Scientist: The target is the bacterial CRISPR type III-B/RAMP module-associated protein Cmr5, with this sequence: MSNIENIEHERAKEAWSCVDYVNTEERDTFKKEYRSVVMKTPTMIITNGLGQTLAFLKSKGKNDANKPEEKLYKDIEGWLNKRVQWNAKGELMEKVISLPNDKFRYATAEALSFLSWMKRFADAVLPKEES

The starting minibinder is: NEEDEEEEEKLKEVKLFIKFILTEGTNWSFEAKLELLKRLVEGIGYEDEEEAVELFKKAYEEWKKKQ

Modelled complex:
């Protein structure tokens, strides 16, 4: 198995863990809202960048574990902490904005790859909001 | 052509779904494994669900021999 296939599997494993937790431990309102923010976040990263997107999630989450945006912020943090060699200590947002350009691009790519799996699993198992 | 390349990439994704389900869903019922596969396949727009199911069944039997 190549290193590329191993990394893709690890992204899928981590993404499943995050989505399955929501599907098993949270009420339907949270599930629907989490699904919604997961589905929208990759486009936000592409349009506004990783930093602004993380700031948005943190602002909406308000350090409240009952907020889906806070959960998603923490899920992205968990994956990035496994993949990124940080230049700074502290909170995820501080670590991300301290990255040199090449590491920032790497972190952005890893967030998008991870979120691609998050979207796949959220679409498959979490309830959809009324459209 | 572009349509053939897109289908080849989707087939690669289907195979990744199968591998994931077999390695991480070992304790799931066969029906639960199959249901998740079908939802994942639908979610990426892979039109040949019957082929995906057939691939899964073949991979499942091979996986069982290695256990």
């Amino acid at each position: 198995m190549s290193n590329i296939e191993n990394i893709e599997h690890e992204r899928a494993k981590e993404a499943w863990s995050c989505v399955d937790y929501v599907n098993t431990e949270e009420r339907d309102t949270f599930k629907k809202e989490y699904r919604s923010v997961v589905m929208k976040t990759p486009t936000m990263i592409i349009t506004n960048g990783l930093g602004q997107t993380l700031a948005f999630l943190k602002s909406k989450g308000k350090n409240d574990a009952n907020k889906p945006e806070e959960k998603l912020y923490k899920d992205i943090e968990g994956w990035l902490n496994k993949r990124v060699q940080w230049n700074a200590k502290g909170e995820l947002m501080e670590k991300v904005i301290s990255l040199p350009n090449d590491k920032f691009r790497y972190a952005t790519a890893e967030a998008l790859s991870f979120l691609s799996w998050m979207k796949r699993f959220a679409d498959a198992v979490l309830p959809k909001e009324e459209s | 052509n572009e349509e053939d390349e897109e289908e080849e990439e989707k087939l690669k994704e289907v195979k990744l779904f199968i591998k994931f389900i077999l390695t991480e869903g070992t304790n799931w019922s066969f029906e639960a494994k199959l249901e998740l596969l079908k939802r994942l396949v639908e979610g990426i727009g892979y039109e040949d669900e019957e082929e995906a199911v057939e691939l899964f069944k073949k991979a499942y039997e091979e996986w069982k021999k290695k256990q």

Colleague: All structures and changes in binding here are computed predictions, not measurements.

Scientist: The first candidate is Trp28→Leu/Leu37→Phe. The binder's Trp28, in a loop, rests against target Trp16, while Leu37, in helix 2, has no steady target contact. What happens?

Colleague: Predicted binding is reduced. Neither new residue holds a contact, though binder Phe20 now touches target Lys13. Losing the broad tryptophan ring against Trp16 is the likely cost, but the two mutations can't be separated.

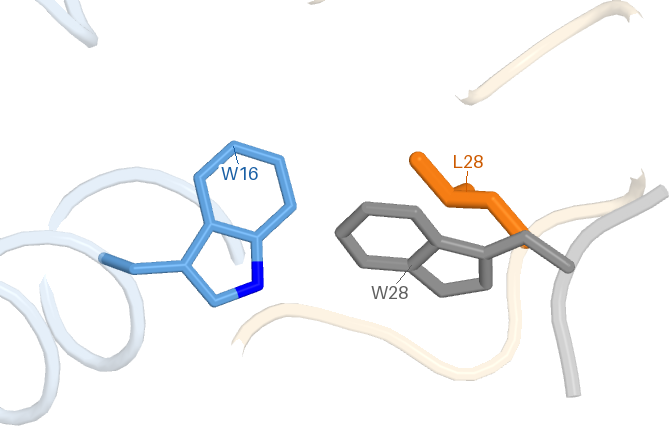
Trp28→Leu near target Trp16, with the old side chain gray, the new one orange and target residues blue. Each close-up shows one of several predicted models, with close polar atoms joined by dashes; the text follows the consensus of the predictions, so the two can differ.

Scientist: What about Leu40→Phe? This helix 2 leucine lies against the target's Arg120 and Phe121.

Colleague: The modelled interaction gets much weaker, and no reliable binding arrangement emerges. Phenylalanine is also hydrophobic, but its rigid ring may be too bulky for the space.

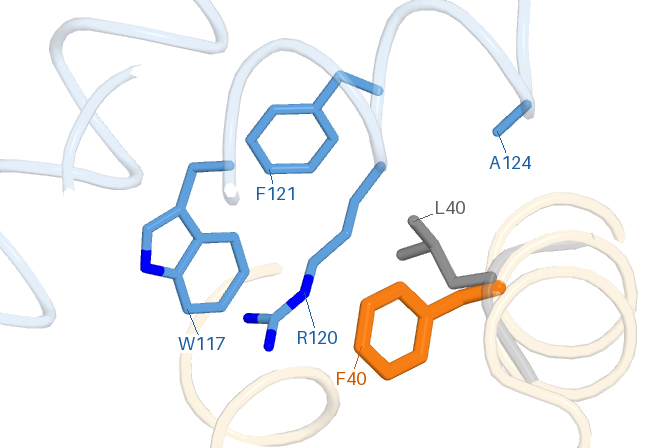
Leu40→Phe laid onto the parent's pose, with target Trp117, Arg120, Phe121 and Ala124.

Scientist: In helix 1, Glu24 hydrogen-bonds to target His9 and leans on target Lys13. How does Glu24→Gln fare?

Colleague: It ranks far lower, and its placement is uncertain. Glutamine keeps the shape and can still hydrogen-bond, so the negative charge probably matters beside that histidine and lysine.

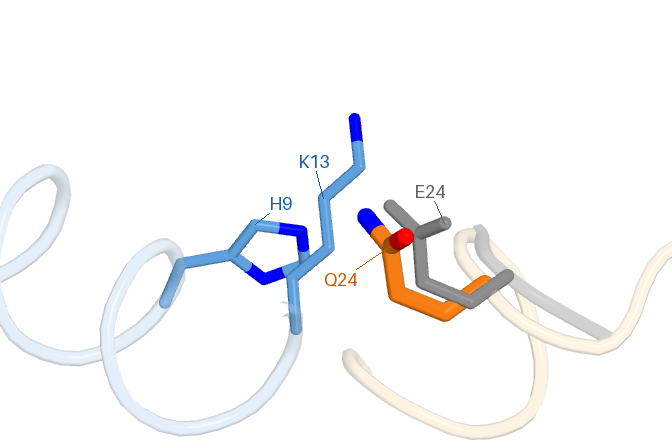
Glu24→Gln laid onto the parent's pose, with target His9 and Lys13.

Scientist: And Glu2→Asn? Glu2, at the start of helix 1, makes no lasting contact with the target.

Colleague: This candidate is expected to be a stronger binder and becomes the parent. Asn2 makes no lasting contact either, so the interface doesn't explain the gain. Removing a charge from a very acidic stretch might steady the helix.

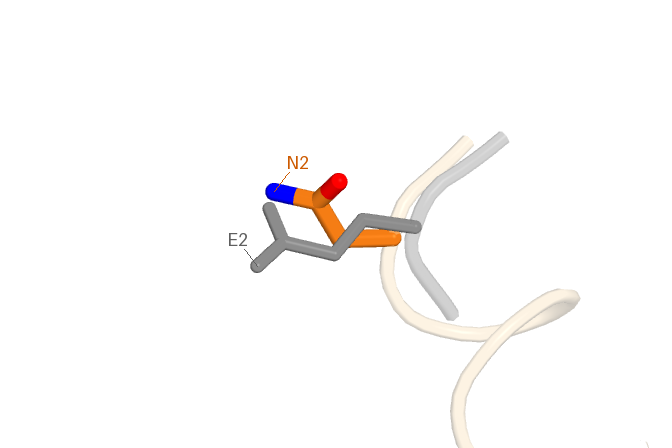
Glu2→Asn, with no target residue close enough to be drawn.

Scientist: Next is Arg39→Lys/Glu49→Leu. Arg39, in helix 2, sits against target Ala124 and hydrogen-bonds to its backbone. Glu49, in helix 3, has no steady target contact.

Colleague: Predicted binding is sharply reduced, with no dependable pose. Lysine keeps the positive charge but may not reproduce arginine's reach and hydrogen-bond geometry. Leu49 could also be responsible.

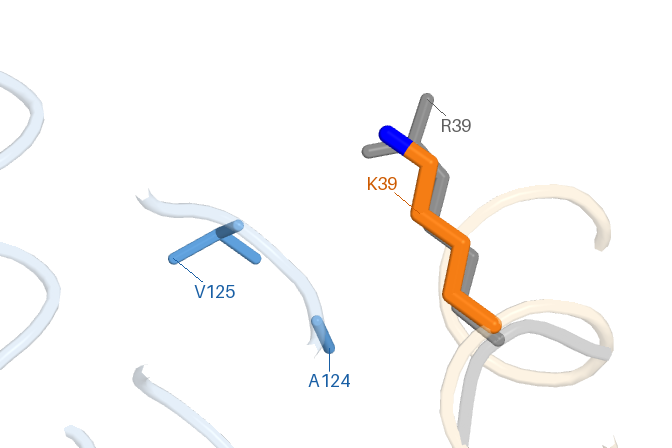
Arg39→Lys with target Ala124 and Val125.

Scientist: Suppose only that arginine facing target Ala124 changes, as Arg39→Gln?

Colleague: That ranks far below the parent, and the binder can't be placed with confidence. Here the loss belongs to position 39. Glutamine can donate hydrogen bonds, but it is neutral and perhaps too short to reach the target backbone.

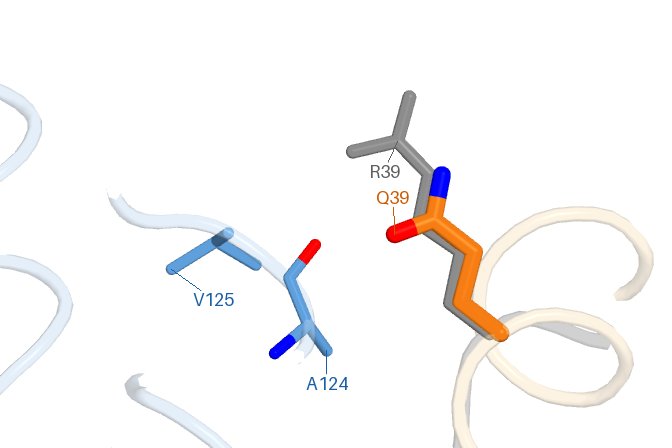
Arg39→Gln laid onto the parent's pose, with target Ala124 and Val125.

Scientist: Phe20, in helix 1, nestles among the target's Ala12, Trp16 and Phe121. What does Phe20→Leu do?

Colleague: It is expected to be a much weaker binder, without a trustworthy pose. Leucine is hydrophobic too, but probably can't fill that aromatic-lined patch as a flat ring does.

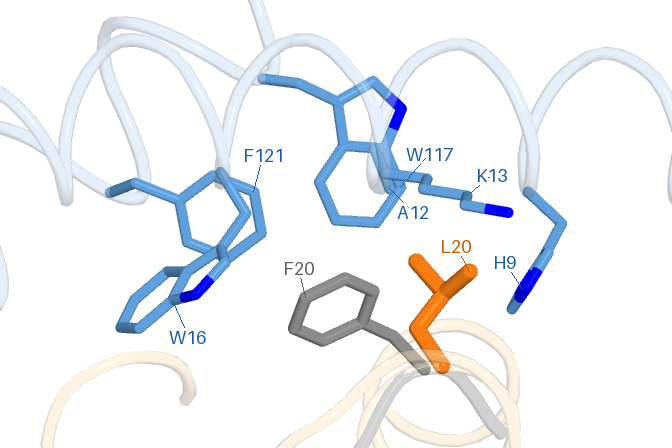
Phe20→Leu laid onto the parent's pose, with target His9, Ala12, Lys13, Trp16, Trp117 and Phe121.

Scientist: How about Glu13→Asp/Arg39→Gln? Glu13, in helix 1, forms a salt bridge with target Arg120, and Arg39 bonds to the backbone of target Ala124.

Colleague: The modelled interaction gets far weaker, and the arrangement is unresolved. Arg39→Gln does that by itself, so we learn little about aspartate, except that it doesn't compensate.

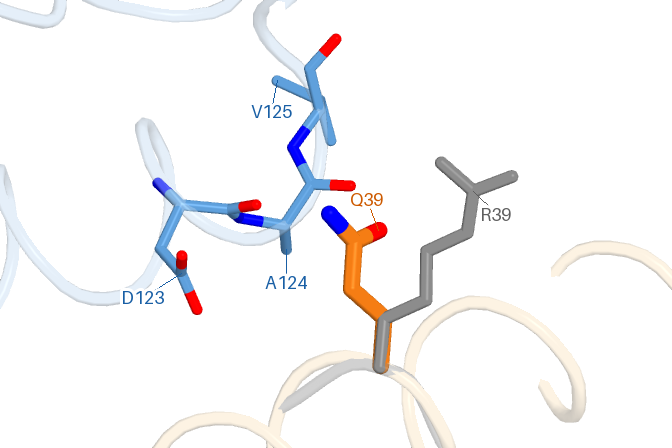
Arg39→Gln laid onto the parent's pose, with target Asp123, Ala124 and Val125.

Scientist: Now take Lys19→Gln/Thr23→Ile, both in helix 1. Lys19 touches target Met1, and Thr23 only grazes target His9.

Colleague: Predicted binding is improved, and both mutations join the parent. Gln19 gives up the Met1 contact, while Ile23 settles against His9. A larger nonpolar side chain plausibly covers the histidine ring better, although neither mutation is assessed alone.

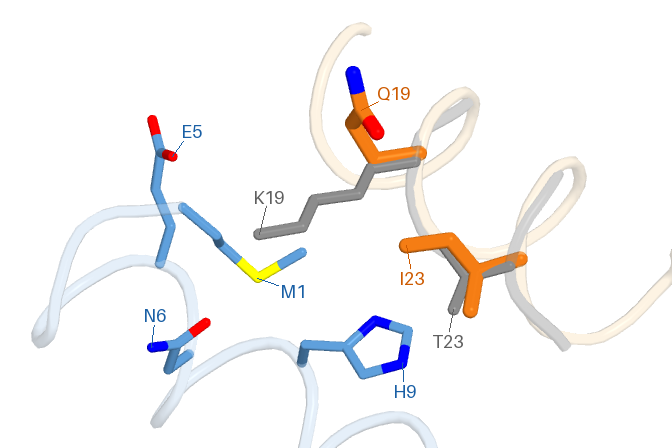
Lys19→Gln/Thr23→Ile with target Met1, Glu5, Asn6 and His9.

Scientist: What comes of Thr26→Lys? That threonine is in a binder loop and has no stable contact with the target.

Colleague: It ranks higher and is carried forward. Lys26 has no stable contact either, leaving the reason unclear. An effect on the loop's shape or the binder's overall charge is possible.

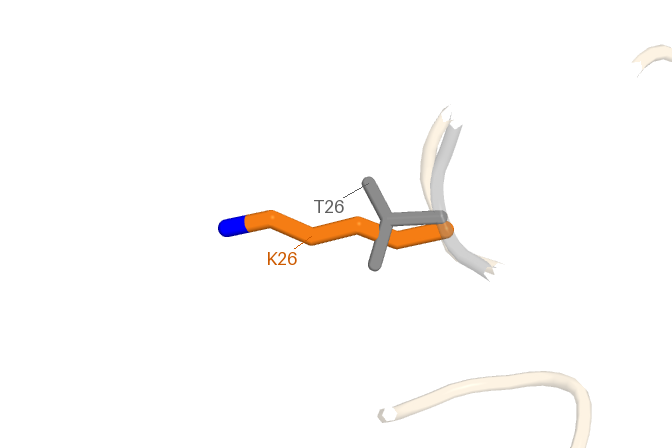
Thr26→Lys, with no target residue near enough to be shown.

Scientist: Consider Glu13→Asp/Phe17→Gln. Glu13 pairs with target Arg120, and Phe17, also in helix 1, lies against target Trp117 and Arg120.

Colleague: Predicted binding is greatly reduced, and no convincing complex forms. The shorter aspartate may strain the salt bridge, while glutamine removes a ring from a largely nonpolar surface. Either or both could account for it.

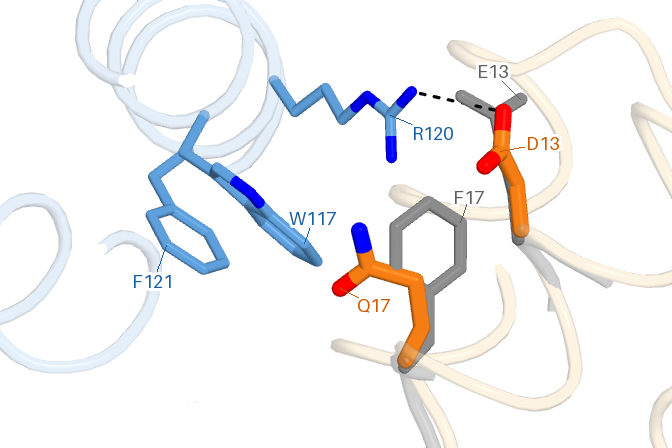
Glu13→Asp/Phe17→Gln with target Trp117, Arg120 and Phe121.

Scientist: Back at the ring among target Ala12, Trp16 and Phe121, what about Phe20→Asn?

Colleague: A far weaker binder is expected, with its position in doubt. A small polar amide would likely leave a gap and find few hydrogen-bond partners there.

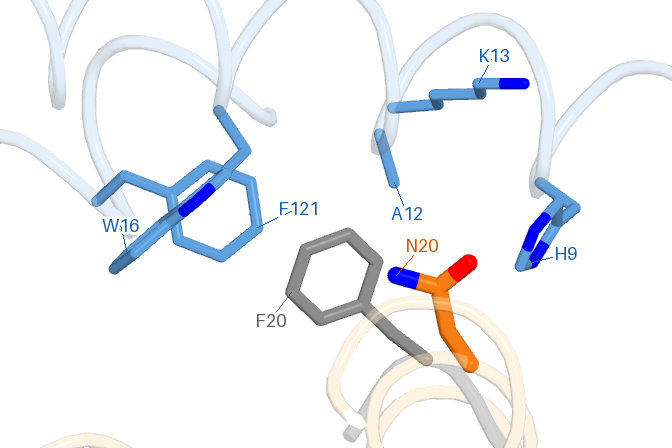
Phe20→Asn laid onto the parent's pose, with target His9, Ala12, Lys13, Trp16 and Phe121.

Scientist: And Phe20→Leu at that same patch, now that the parent carries Gln19, Ile23 and Lys26?

Colleague: It again ranks far lower and lacks a reliable pose. The gains elsewhere apparently can't make up for the missing ring.

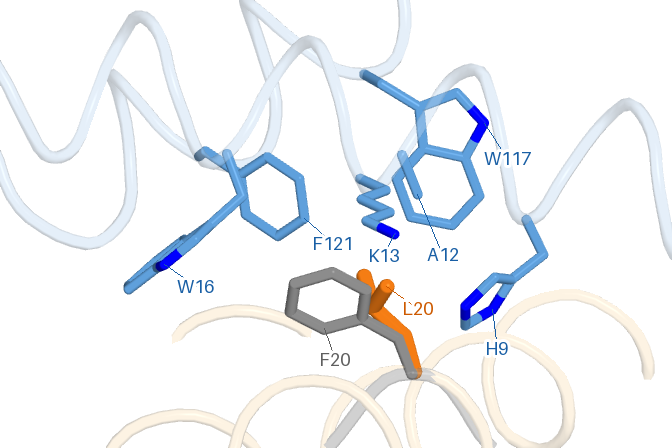
Phe20→Leu laid onto the parent's pose, with target His9, Ala12, Lys13, Trp16, Trp117 and Phe121.

Scientist: Phe20→Tyr adds a hydroxyl to the ring that meets target Ala12, Trp16 and Phe121. What is the prediction?

Colleague: The modelled interaction gets much weaker, and the pose is uncertain. Being aromatic is evidently not enough. The hydroxyl may crowd the site or be buried without a partner. With leucine and asparagine, this suggests a close fit to phenylalanine.

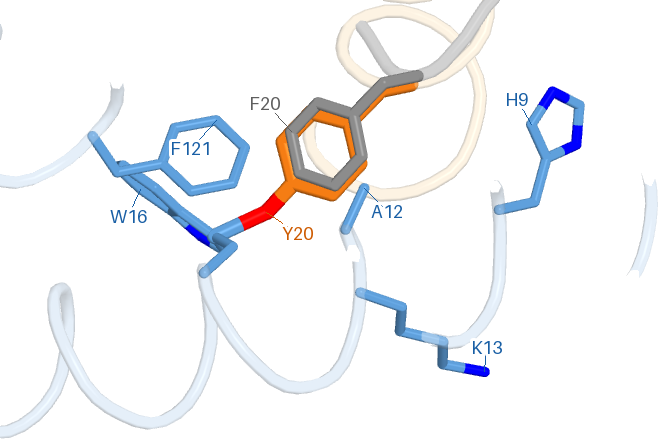
Phe20→Tyr with target His9, Ala12, Lys13, Trp16 and Phe121.

Scientist: Leu36, in helix 2, also rests on target Trp16. How does Leu36→Met compare?

Colleague: It is expected to be a weaker binder. Met36 still touches Trp16, but binder Leu40 loses a contact it makes with target Ala124 in the parent. The longer, more flexible methionine may shift how helix 2 sits.

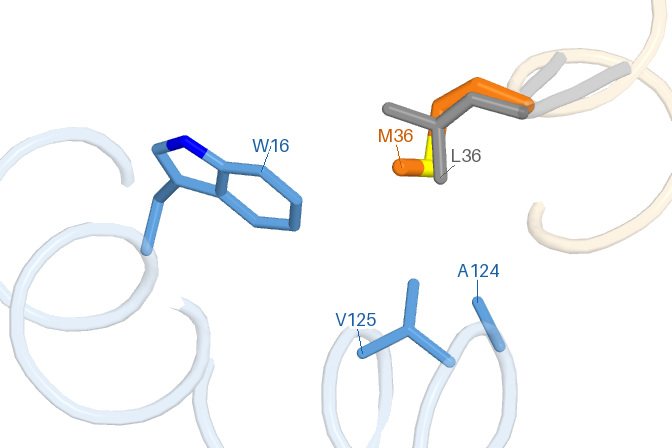
Leu36→Met with target Trp16, Ala124 and Val125.

Scientist: What about Trp28→Gly/Arg39→Phe? The old residues meet target Trp16 and Ala124, respectively.

Colleague: This candidate ranks far lower, with no credible placement. Glycine leaves no side chain to cover Trp16, and phenylalanine's ring can't supply the hydrogen bond to the backbone. Their separate shares are unknown.

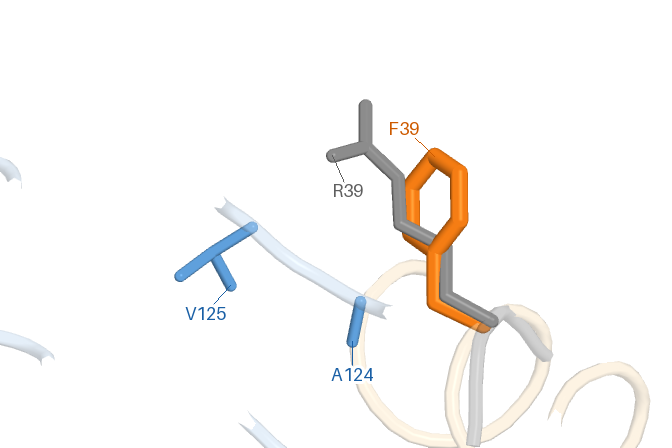
Arg39→Phe laid onto the parent's pose, with target Ala124 and Val125.

Scientist: And Arg39→His, replacing the arginine that both touches and hydrogen-bonds to target Ala124?

Colleague: Predicted binding is much reduced. His39 still lies against Ala124, but the hydrogen bond is gone. As with the other replacements, this suggests that the site needs arginine's long reach and guanidinium group.

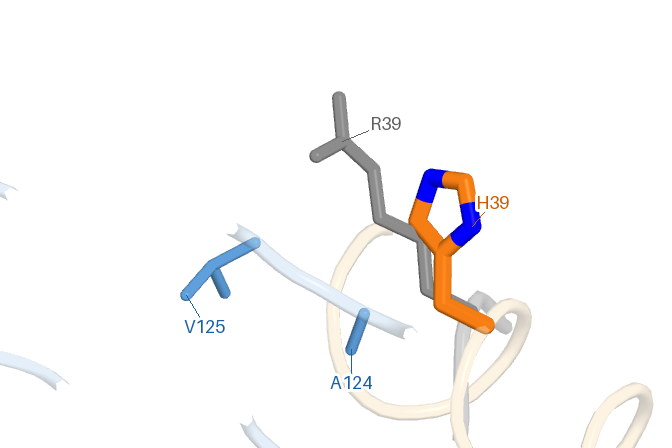
Arg39→His with target Ala124 and Val125.

Scientist: Which design comes out best overall?

Colleague: The one carrying Glu2→Asn/Lys19→Gln/Thr23→Ile/Thr26→Lys. It ranks far higher than the start, and its interface is predicted with confidence. Its sequence is: NNEDEEEEEKLKEVKLFIQFILIEGKNWSFEAKLELLKRLVEGIGYEDEEEAVELFKKAYEEWKKKQ

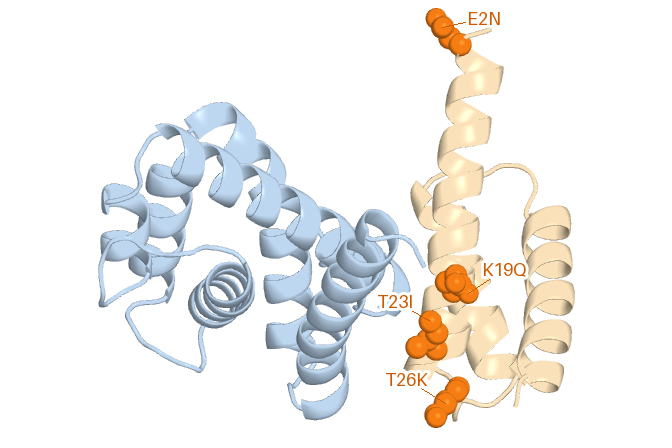
The whole final complex, with the target pale blue, the binder pale orange and side chains that differ from the start as orange spheres.

Scientist: So what does this target want from a binder?

Colleague: The predictions favor a closely fitted hydrophobic center. That means binder Phe20 among target Ala12, Trp16 and Phe121, Leu36 on target Trp16, and Leu40 against target Arg120, Phe121 and Ala124. Around it, they favor a negative Glu24 by target His9 and Lys13, and Arg39 reaching the backbone of target Ala124.

The evidence is less direct for binder Trp28 on target Trp16, Phe17 on Trp117 and Arg120, Glu13 paired with Arg120, and a nonpolar Ile23 on His9, since those positions change only in pairs. Binder Leu16 also covers target Trp117 but is never varied.

The modelled gains come from the rim and from positions with no steady target contact. What the predictions advise against is resizing the central side chains, making position 20 polar, neutralizing Glu24 or replacing Arg39, even when the substitution looks conservative.